# Reshaping a nanobody against a heptose bisphosphate phosphatase

How does a binder grip a surface built largely from loops, where charged groups sit right beside hydrocarbon? Charges need suitable partners to repay the water they shed, while nonpolar patches need a close fit. That is the problem posed by this site on D-glycero-beta-D-manno-heptose 1,7-bisphosphate 7-phosphatase from Shewanella xiamenensis.

Target sequence: MKVVFLDRDGVINVEKNYLYKIEDFEFVDGVIPALKSLKSEGFSFVVITNQAGIGRGYYTEEQYHTLTRYYLDILQREGIEVLKVYFCPHHPLKGVGKYLMDCSCRKPNPGMLLEAQVAFNINMSESIMFGDKISDILAAKAANVGRSILLRSGHPLCEDDLVVADAVYDSLIDYTTKHGY

Starting nanobody (VHH): QVKLEESGGGSVQTGGSLRLTCAASGRTSRVETYGWFRQAPGKEREFVSGIILVVGLTGYADSVKGRFTISRDNAKNTVDLQMNSLKPEDTAIYYCAASYDVDFSSNPDEWDYWGQGTQVTVSS

Predicted structure:
């Protein structure tokens, strides 16, 4: 099984800094047709997201799961099935209570990717990671994901980002358009 | 706990240069990223430059690219910002920031530690 690993914020949805409300959720332009194109190439989908807003007390796990069901239902109606969403609610400094933790799941640590690999028997060398942050790329490399790609759709990239990532594109739809398979 | 102390601010004429230094002390072994922000009167605090230690990457806001250079001295535990070809619009309080994250962020809430700031004034 080959997988596209997706960050959520800045890749699937427009970055809103600690997004948790359905009314604030907005898909990145072209993400749905891009996911359809990747599905037609034989990829399955897994979401890998840091959600330190939970650990910092900005929103609850229940609010996070409510938003997650919301956009997954939309994707499913478009014919896009996400195998699983992995999230890390921890922060090593700003976490509250049980969330104050230096964990193995918070990107750039590969823990969520490695858990997905075991759960779905994923062929990592044939898989791709898309993220909008250096931490996404480092997590993918630490998990031996075959390609790691930075997207400009989440936050500004510095010109040195290419040193770390295999490629850089403006957005997921930019990638699938230029790959024109 | 990490302590950050900026120095090197001051007044210069347009086209001049200044070098800011951020001295970091305390439990700095967990710091992954250092950055410089600035805040002009009546404006929001904005990202200027950053350095990600583990990969050695530097980044710059478009408004300062080619004029400013960030650098790290591991032995002194300092991060410097060399500011050349200064313009009146560079007038601001400059803040050093540190983060445990391996990323640049324009959102100040993503930065874990801050200095008290140093004034830079560029006159015409």

Nothing here is measured in a lab: structures and outcomes alike are computed. Residues are numbered sequentially along each chain, with no antibody numbering scheme. Each round makes replacements in the baseline, the best design so far, and is compared with it.

## Round 1: Y100Q/E110M

Q: Does Y100Q/E110M hurt the nanobody's predicted binding?

A: Yes, severely, so the baseline stays. In CDR3, Y100 rests against target L93 and E110 hydrogen-bonds to target Y18. Glutamine offers less nonpolar surface, and methionine lacks the carboxylate. The variant has no reliable modelled pose, so neither its contacts nor each replacement's share of the loss can be read.

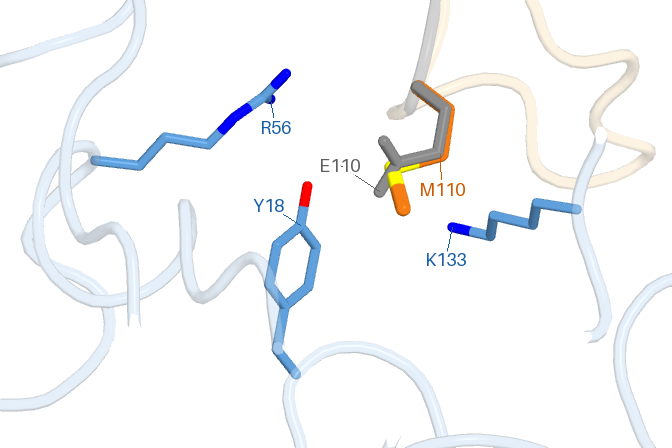
Binder E110M is shown with target Y18, R56 and K133, with the old side chain gray, the new one orange and target residues blue. Dashes in these pictures mark polar contacts in a single prediction; the text follows the consensus of the predictions, so the two can differ.

## Round 2: R30K/V31T

Q: Is there any predicted binding penalty from R30K/V31T?

A: None to speak of, and no bonus either, so the baseline stays. In CDR1, lysine keeps arginine's salt bridge to target D102, suggesting that either positive group serves. Position 31 makes no stable contact before or after. Elsewhere, binder E110 gains a salt bridge to target R56, while binder F104 loses its packing on target C158.

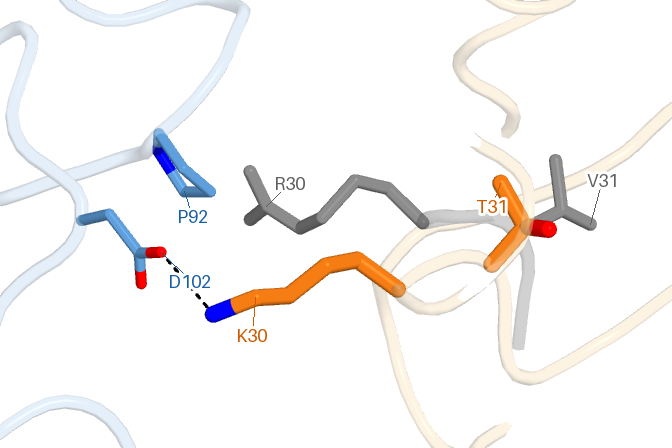
Binder R30K/V31T is shown with target P92 and D102.

## Round 3: Y100I/W111Y

Q: Does Y100I/W111Y raise, lower or preserve predicted binding?

A: It raises it, and this design becomes the baseline. Where Y100 packs only on target L93, I100 lies against H91, P92 and L93. Binder position 111 keeps its backbone hydrogen bond to target K94, and binder E110 gains a salt bridge to target R56. A branched hydrocarbon may fit this loop better than a flat ring, but the two replacements share the credit.

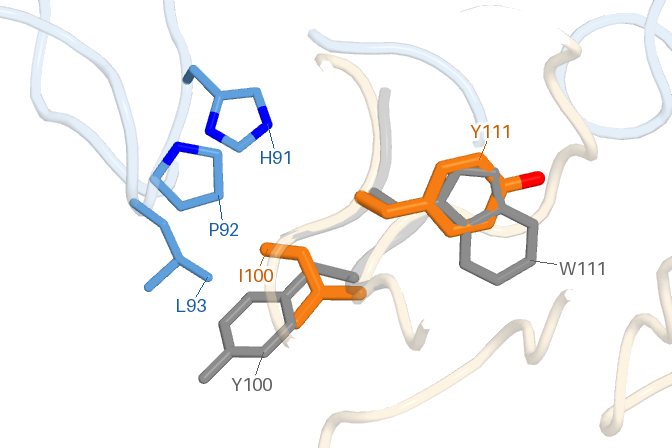
Binder Y100I/W111Y is shown with target H91, P92 and L93.

## Round 4: I100R/D109Y

Q: Does I100R/D109Y hurt predicted binding?

A: Yes, badly, and the pair is dropped. In the baseline, I100 covers target H91, P92 and L93, while the backbone of binder D109 hydrogen-bonds to target R56 and K94. The replacements put a charge at a nonpolar contact and remove an acid near two bases. Either could be costly, but the pose is too uncertain to tell.

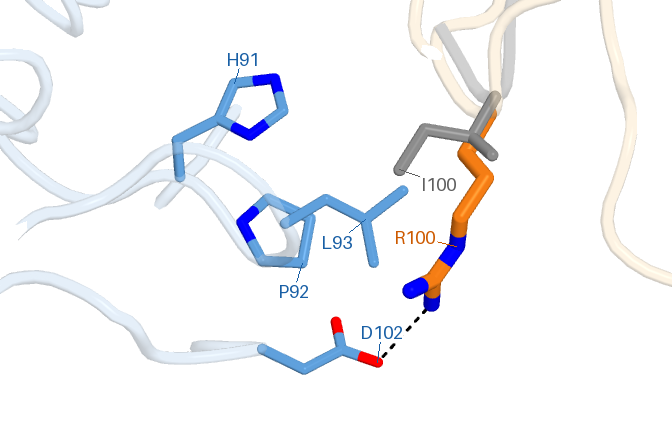
Binder I100R is shown with target H91, P92, L93 and D102.

## Round 5: F104Y

Q: Does F104Y carry a predicted binding penalty?

A: No, nor a bonus, and F104 stays. This CDR3 phenylalanine only grazes target H155 in the current baseline. Tyrosine adds a hydroxyl and forms a hydrogen bond to the backbone of target C158. The new bond may merely repay the cost of taking those polar groups out of water.

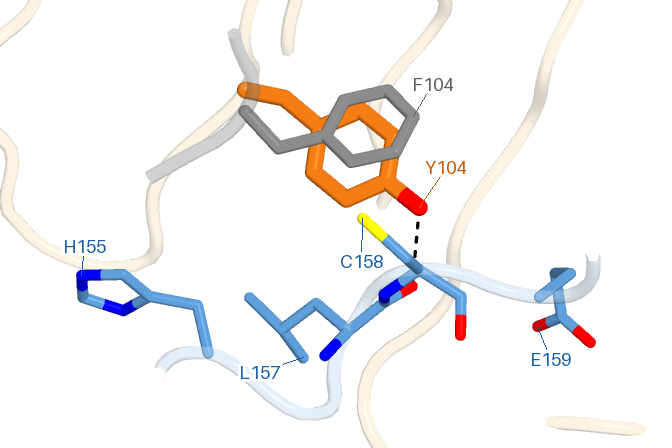
Binder F104Y is shown with target H155, L157, C158 and E159.

## Round 6: V102Y

Q: Is binding expected to rise, fall or hold with V102Y?

A: It falls, so the binder keeps V102. Valine and tyrosine both pack on target P108, S135 and L138, so the larger ring finds no new partner. Meanwhile, binder framework residue K65 loses its salt bridge to target E159. The extra bulk may nudge the nanobody out of position.

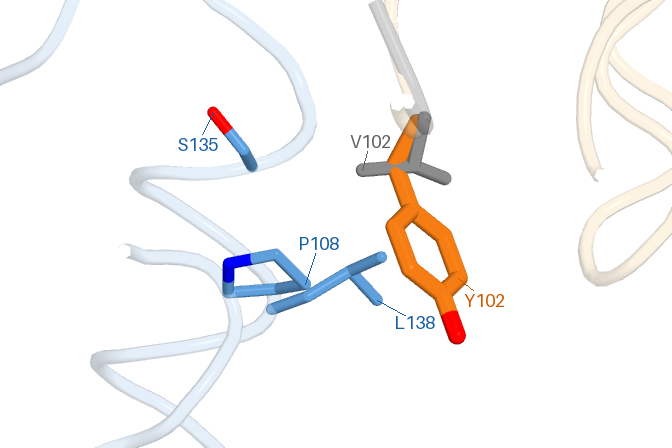
Binder V102Y is shown with target P108, S135 and L138.

## Round 7: Y113W

Q: Does Y113W hurt binding in the prediction?

A: No, it helps, and W113 joins the baseline. At the end of CDR3, Y113 only brushes target L93, whereas tryptophan packs against it. The broader ring system probably covers more of a leucine that binder I100 also contacts.

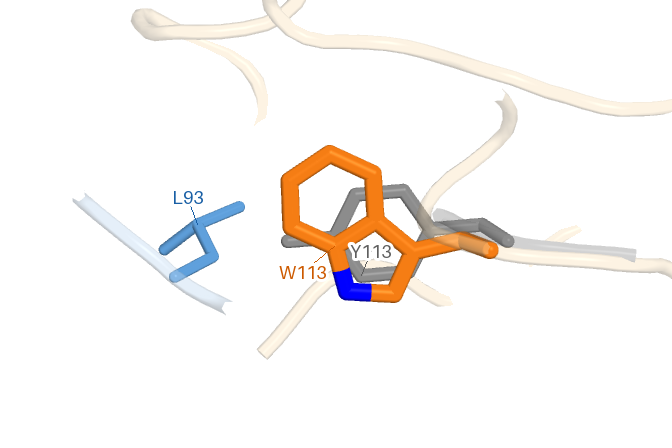
Binder Y113W is shown with target L93.

## Round 8: E110S/D112L

Q: Any predicted binding penalty from E110S/D112L?

A: Yes, a penalty, so both acids stay. Binder E110 hydrogen-bonds to target Y18 and forms a salt bridge with R56, but the shorter serine hardly reaches either. Binder D112 packs on target L93 and pairs with K94; leucine packs on H91, L93 and K94 but cannot form a salt bridge.

The backbone hydrogen bonds from binder D109 and Y111 to target K94 also vanish, as does binder D103's packing on target I134. Added nonpolar contact apparently cannot make up for this polar network, though neither replacement is tested alone.

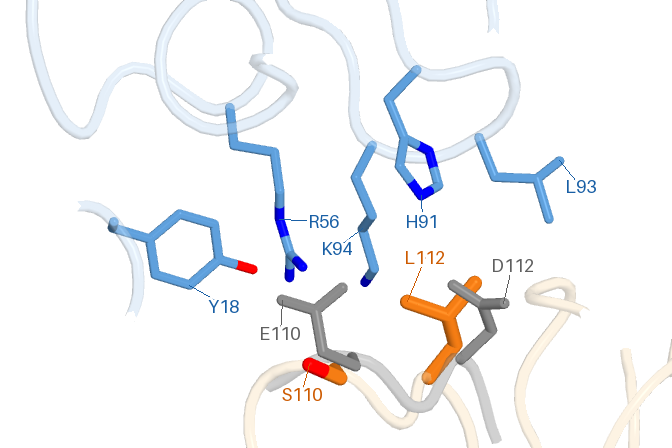
Binder E110S/D112L is shown with target Y18, R56, H91, L93 and K94.

## Round 9: D103H

Q: Does D103H strengthen, weaken or preserve modelled binding?

A: It weakens it greatly, and the baseline stays. D103 in CDR3 packs on target K133, I134 and S135, hydrogen-bonds to the backbone of the last two, and makes a further bond to S135. Histidine retains only the K133 contact. Nearby, binder V102 shifts from target S135 to I134, and binder L57 loses target C158. A small carboxylate likely suits the backbone NH groups at the start of this helix in a way that a ring cannot.

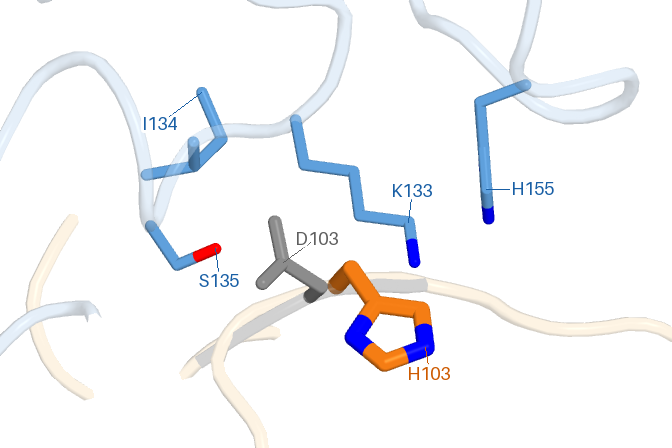
Binder D103H is shown with target K133, I134, S135 and H155.

## Round 10: I100R

Q: Does I100R on its own hurt predicted binding?

A: Yes, heavily, so I100 stays. Arginine keeps the contacts with target P92 and L93, loses H91, and forms a salt bridge to target D102. However, two existing bridges disappear: binder R30 to that same D102, and binder D112 to target K94. The new charge seems to compete with an established pairing. This replacement could account for the loss in round 4, leaving the effect of D109Y unknown.

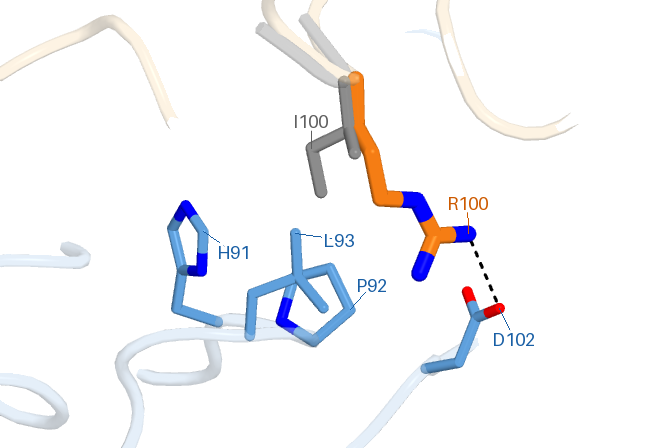
Binder I100R is shown with target H91, P92, L93 and D102.

## Round 11: D103M/D109M

Q: Is a binding penalty expected from D103M/D109M?

A: Yes, a large one, and neither replacement is kept. Methionine lacks the oxygens that presumably hold binder D103 to target I134 and S135. Binder D109 bonds to target R56 and K94 through its backbone, so its side chain's role is less clear. No dependable pose emerges, and the loss cannot be divided between the two.

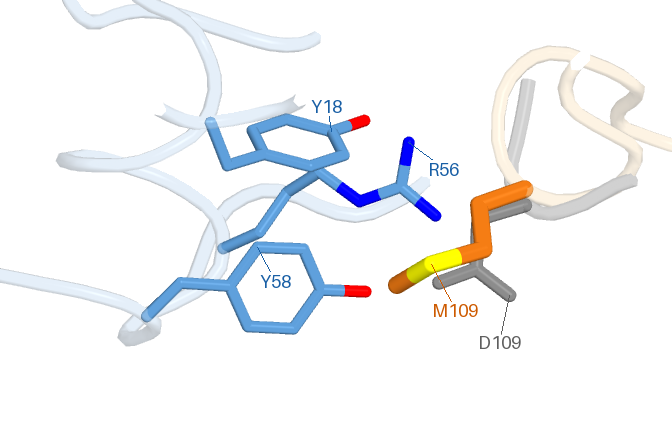
Binder D109M is shown with target Y18, R56 and Y58.

## Round 12: V55H/D103K

Q: Does V55H/D103K raise, lower or preserve computed binding?

A: It lowers it sharply, and the baseline stays. V55 in CDR2 packs on target V164, a nonpolar pairing that histidine may suit less well. Lysine at binder position 103 reverses the charge beside target K133 and cannot accept hydrogen bonds. That reading agrees with round 9, but with no trustworthy pose and two replacements it remains an inference.

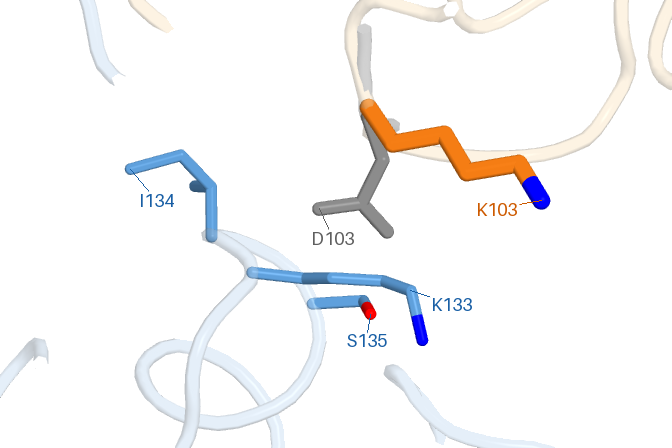
Binder D103K is shown with target K133, I134 and S135.

## Round 13: T33N/F104M

Q: Does T33N/F104M hurt predicted binding?

A: No, it helps, and this design is the new baseline. Position 33 in CDR1 has no lasting target contact in either form. Binder F104 packs on target C158 in the preceding baseline, while M104 reaches both L157 and C158. The gain comes even though binder I52 and D103 stop packing on target I134, and binder N107 leaves target N17. A flexible chain may follow this loop better than a rigid ring, although an indirect effect of T33N cannot be excluded.

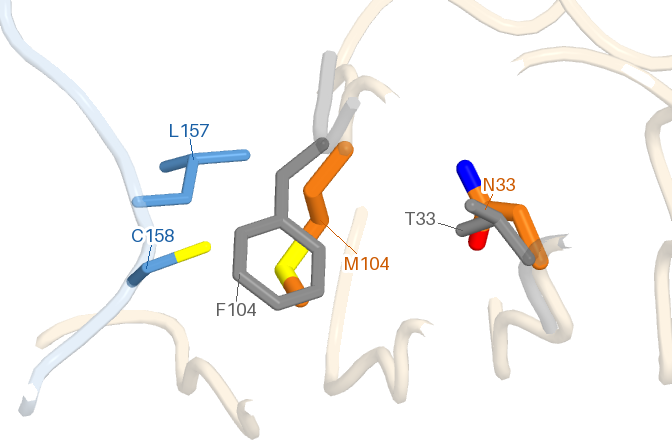
Binder T33N/F104M is shown with target L157 and C158.

## Round 14: V54I/S99T

Q: Any predicted binding penalty from V54I/S99T?

A: None, and no bonus either, so the baseline stays. V54 in CDR2 just skims target L138, and isoleucine makes no consistent contact. Position 99 in CDR3 has no steady target partner in either form. Each replacement adds one carbon, apparently where the target has little use for it.

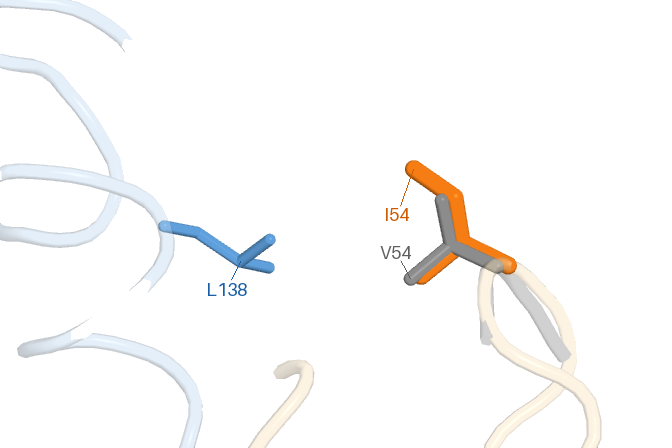
Binder V54I is shown with target L138.

## Round 15: S105N/S106D

Q: Does S105N/S106D raise, lower or preserve predicted binding?

A: It essentially preserves it, and the pair is not carried forward. Both CDR3 serines lie at the fringe of target L157. N105 stays marginal and D106 packs on the leucine, while binder D109 loses its backbone hydrogen bond to target K94. These small changes may offset each other.

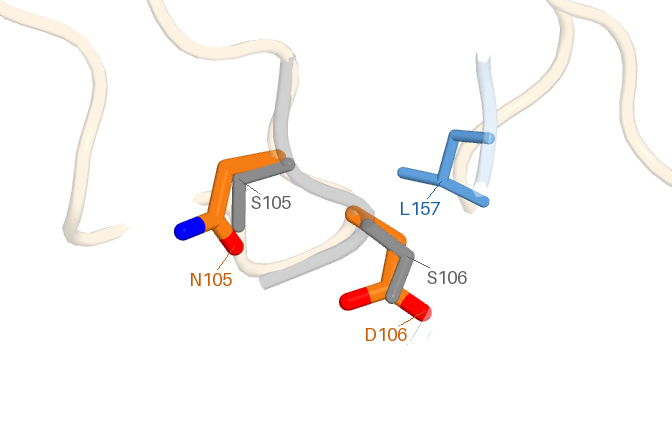
Binder S105N/S106D is shown with target L157.

## What this target wants from a binder

The best design comes from round 13 and carries T33N/Y100I/F104M/W111Y/Y113W. Its predicted binding is far better than the starting nanobody's, and its interface is modelled with confidence.

Final sequence: QVKLEESGGGSVQTGGSLRLTCAASGRTSRVENYGWFRQAPGKEREFVSGIILVVGLTGYADSVKGRFTISRDNAKNTVDLQMNSLKPEDTAIYYCAASIDVDMSSNPDEYDWWGQGTQVTVSS

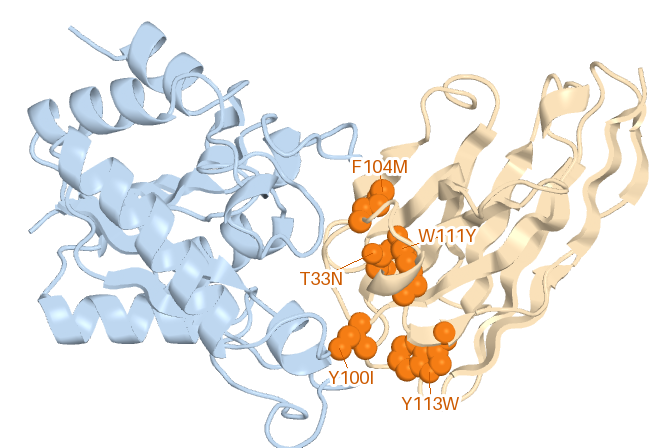
The whole final complex is shown with the target pale blue, the binder pale orange and the side chains that differ from the start as orange spheres.

The predictions favor an interface carried by CDR3, with acids facing the target's polar groups. Binder D103 bonds to target I134 and S135, and every variant lacking it fares far worse. Binder E110 pairs with target Y18 and R56, and binder D112 with target K94. Binder D101, never varied, pairs with target R106. The backbones of binder D109 and Y111 add hydrogen bonds to target K94, and a positive side chain at binder position 30 meets target D102.

Between these polar contacts, the predictions favor nonpolar side chains of the appropriate shape: branched I100 on target P92 and L93, broad W113 on L93, small V102 against P108 and L138, and flexible M104 along L157 and C158. Of the gains, only W113's is shown in isolation. Binder F47, V55, L57, T58 and Y60 extend the interface along the target stretch from L157 to V164.

They argue against arginine at binder position 100, a bulky ring at 102, replacing the aspartate at 103, and removing the acids at 110 and 112 together. An added hydrogen bond or salt bridge is no guarantee of better predicted binding, especially when existing ones are lost.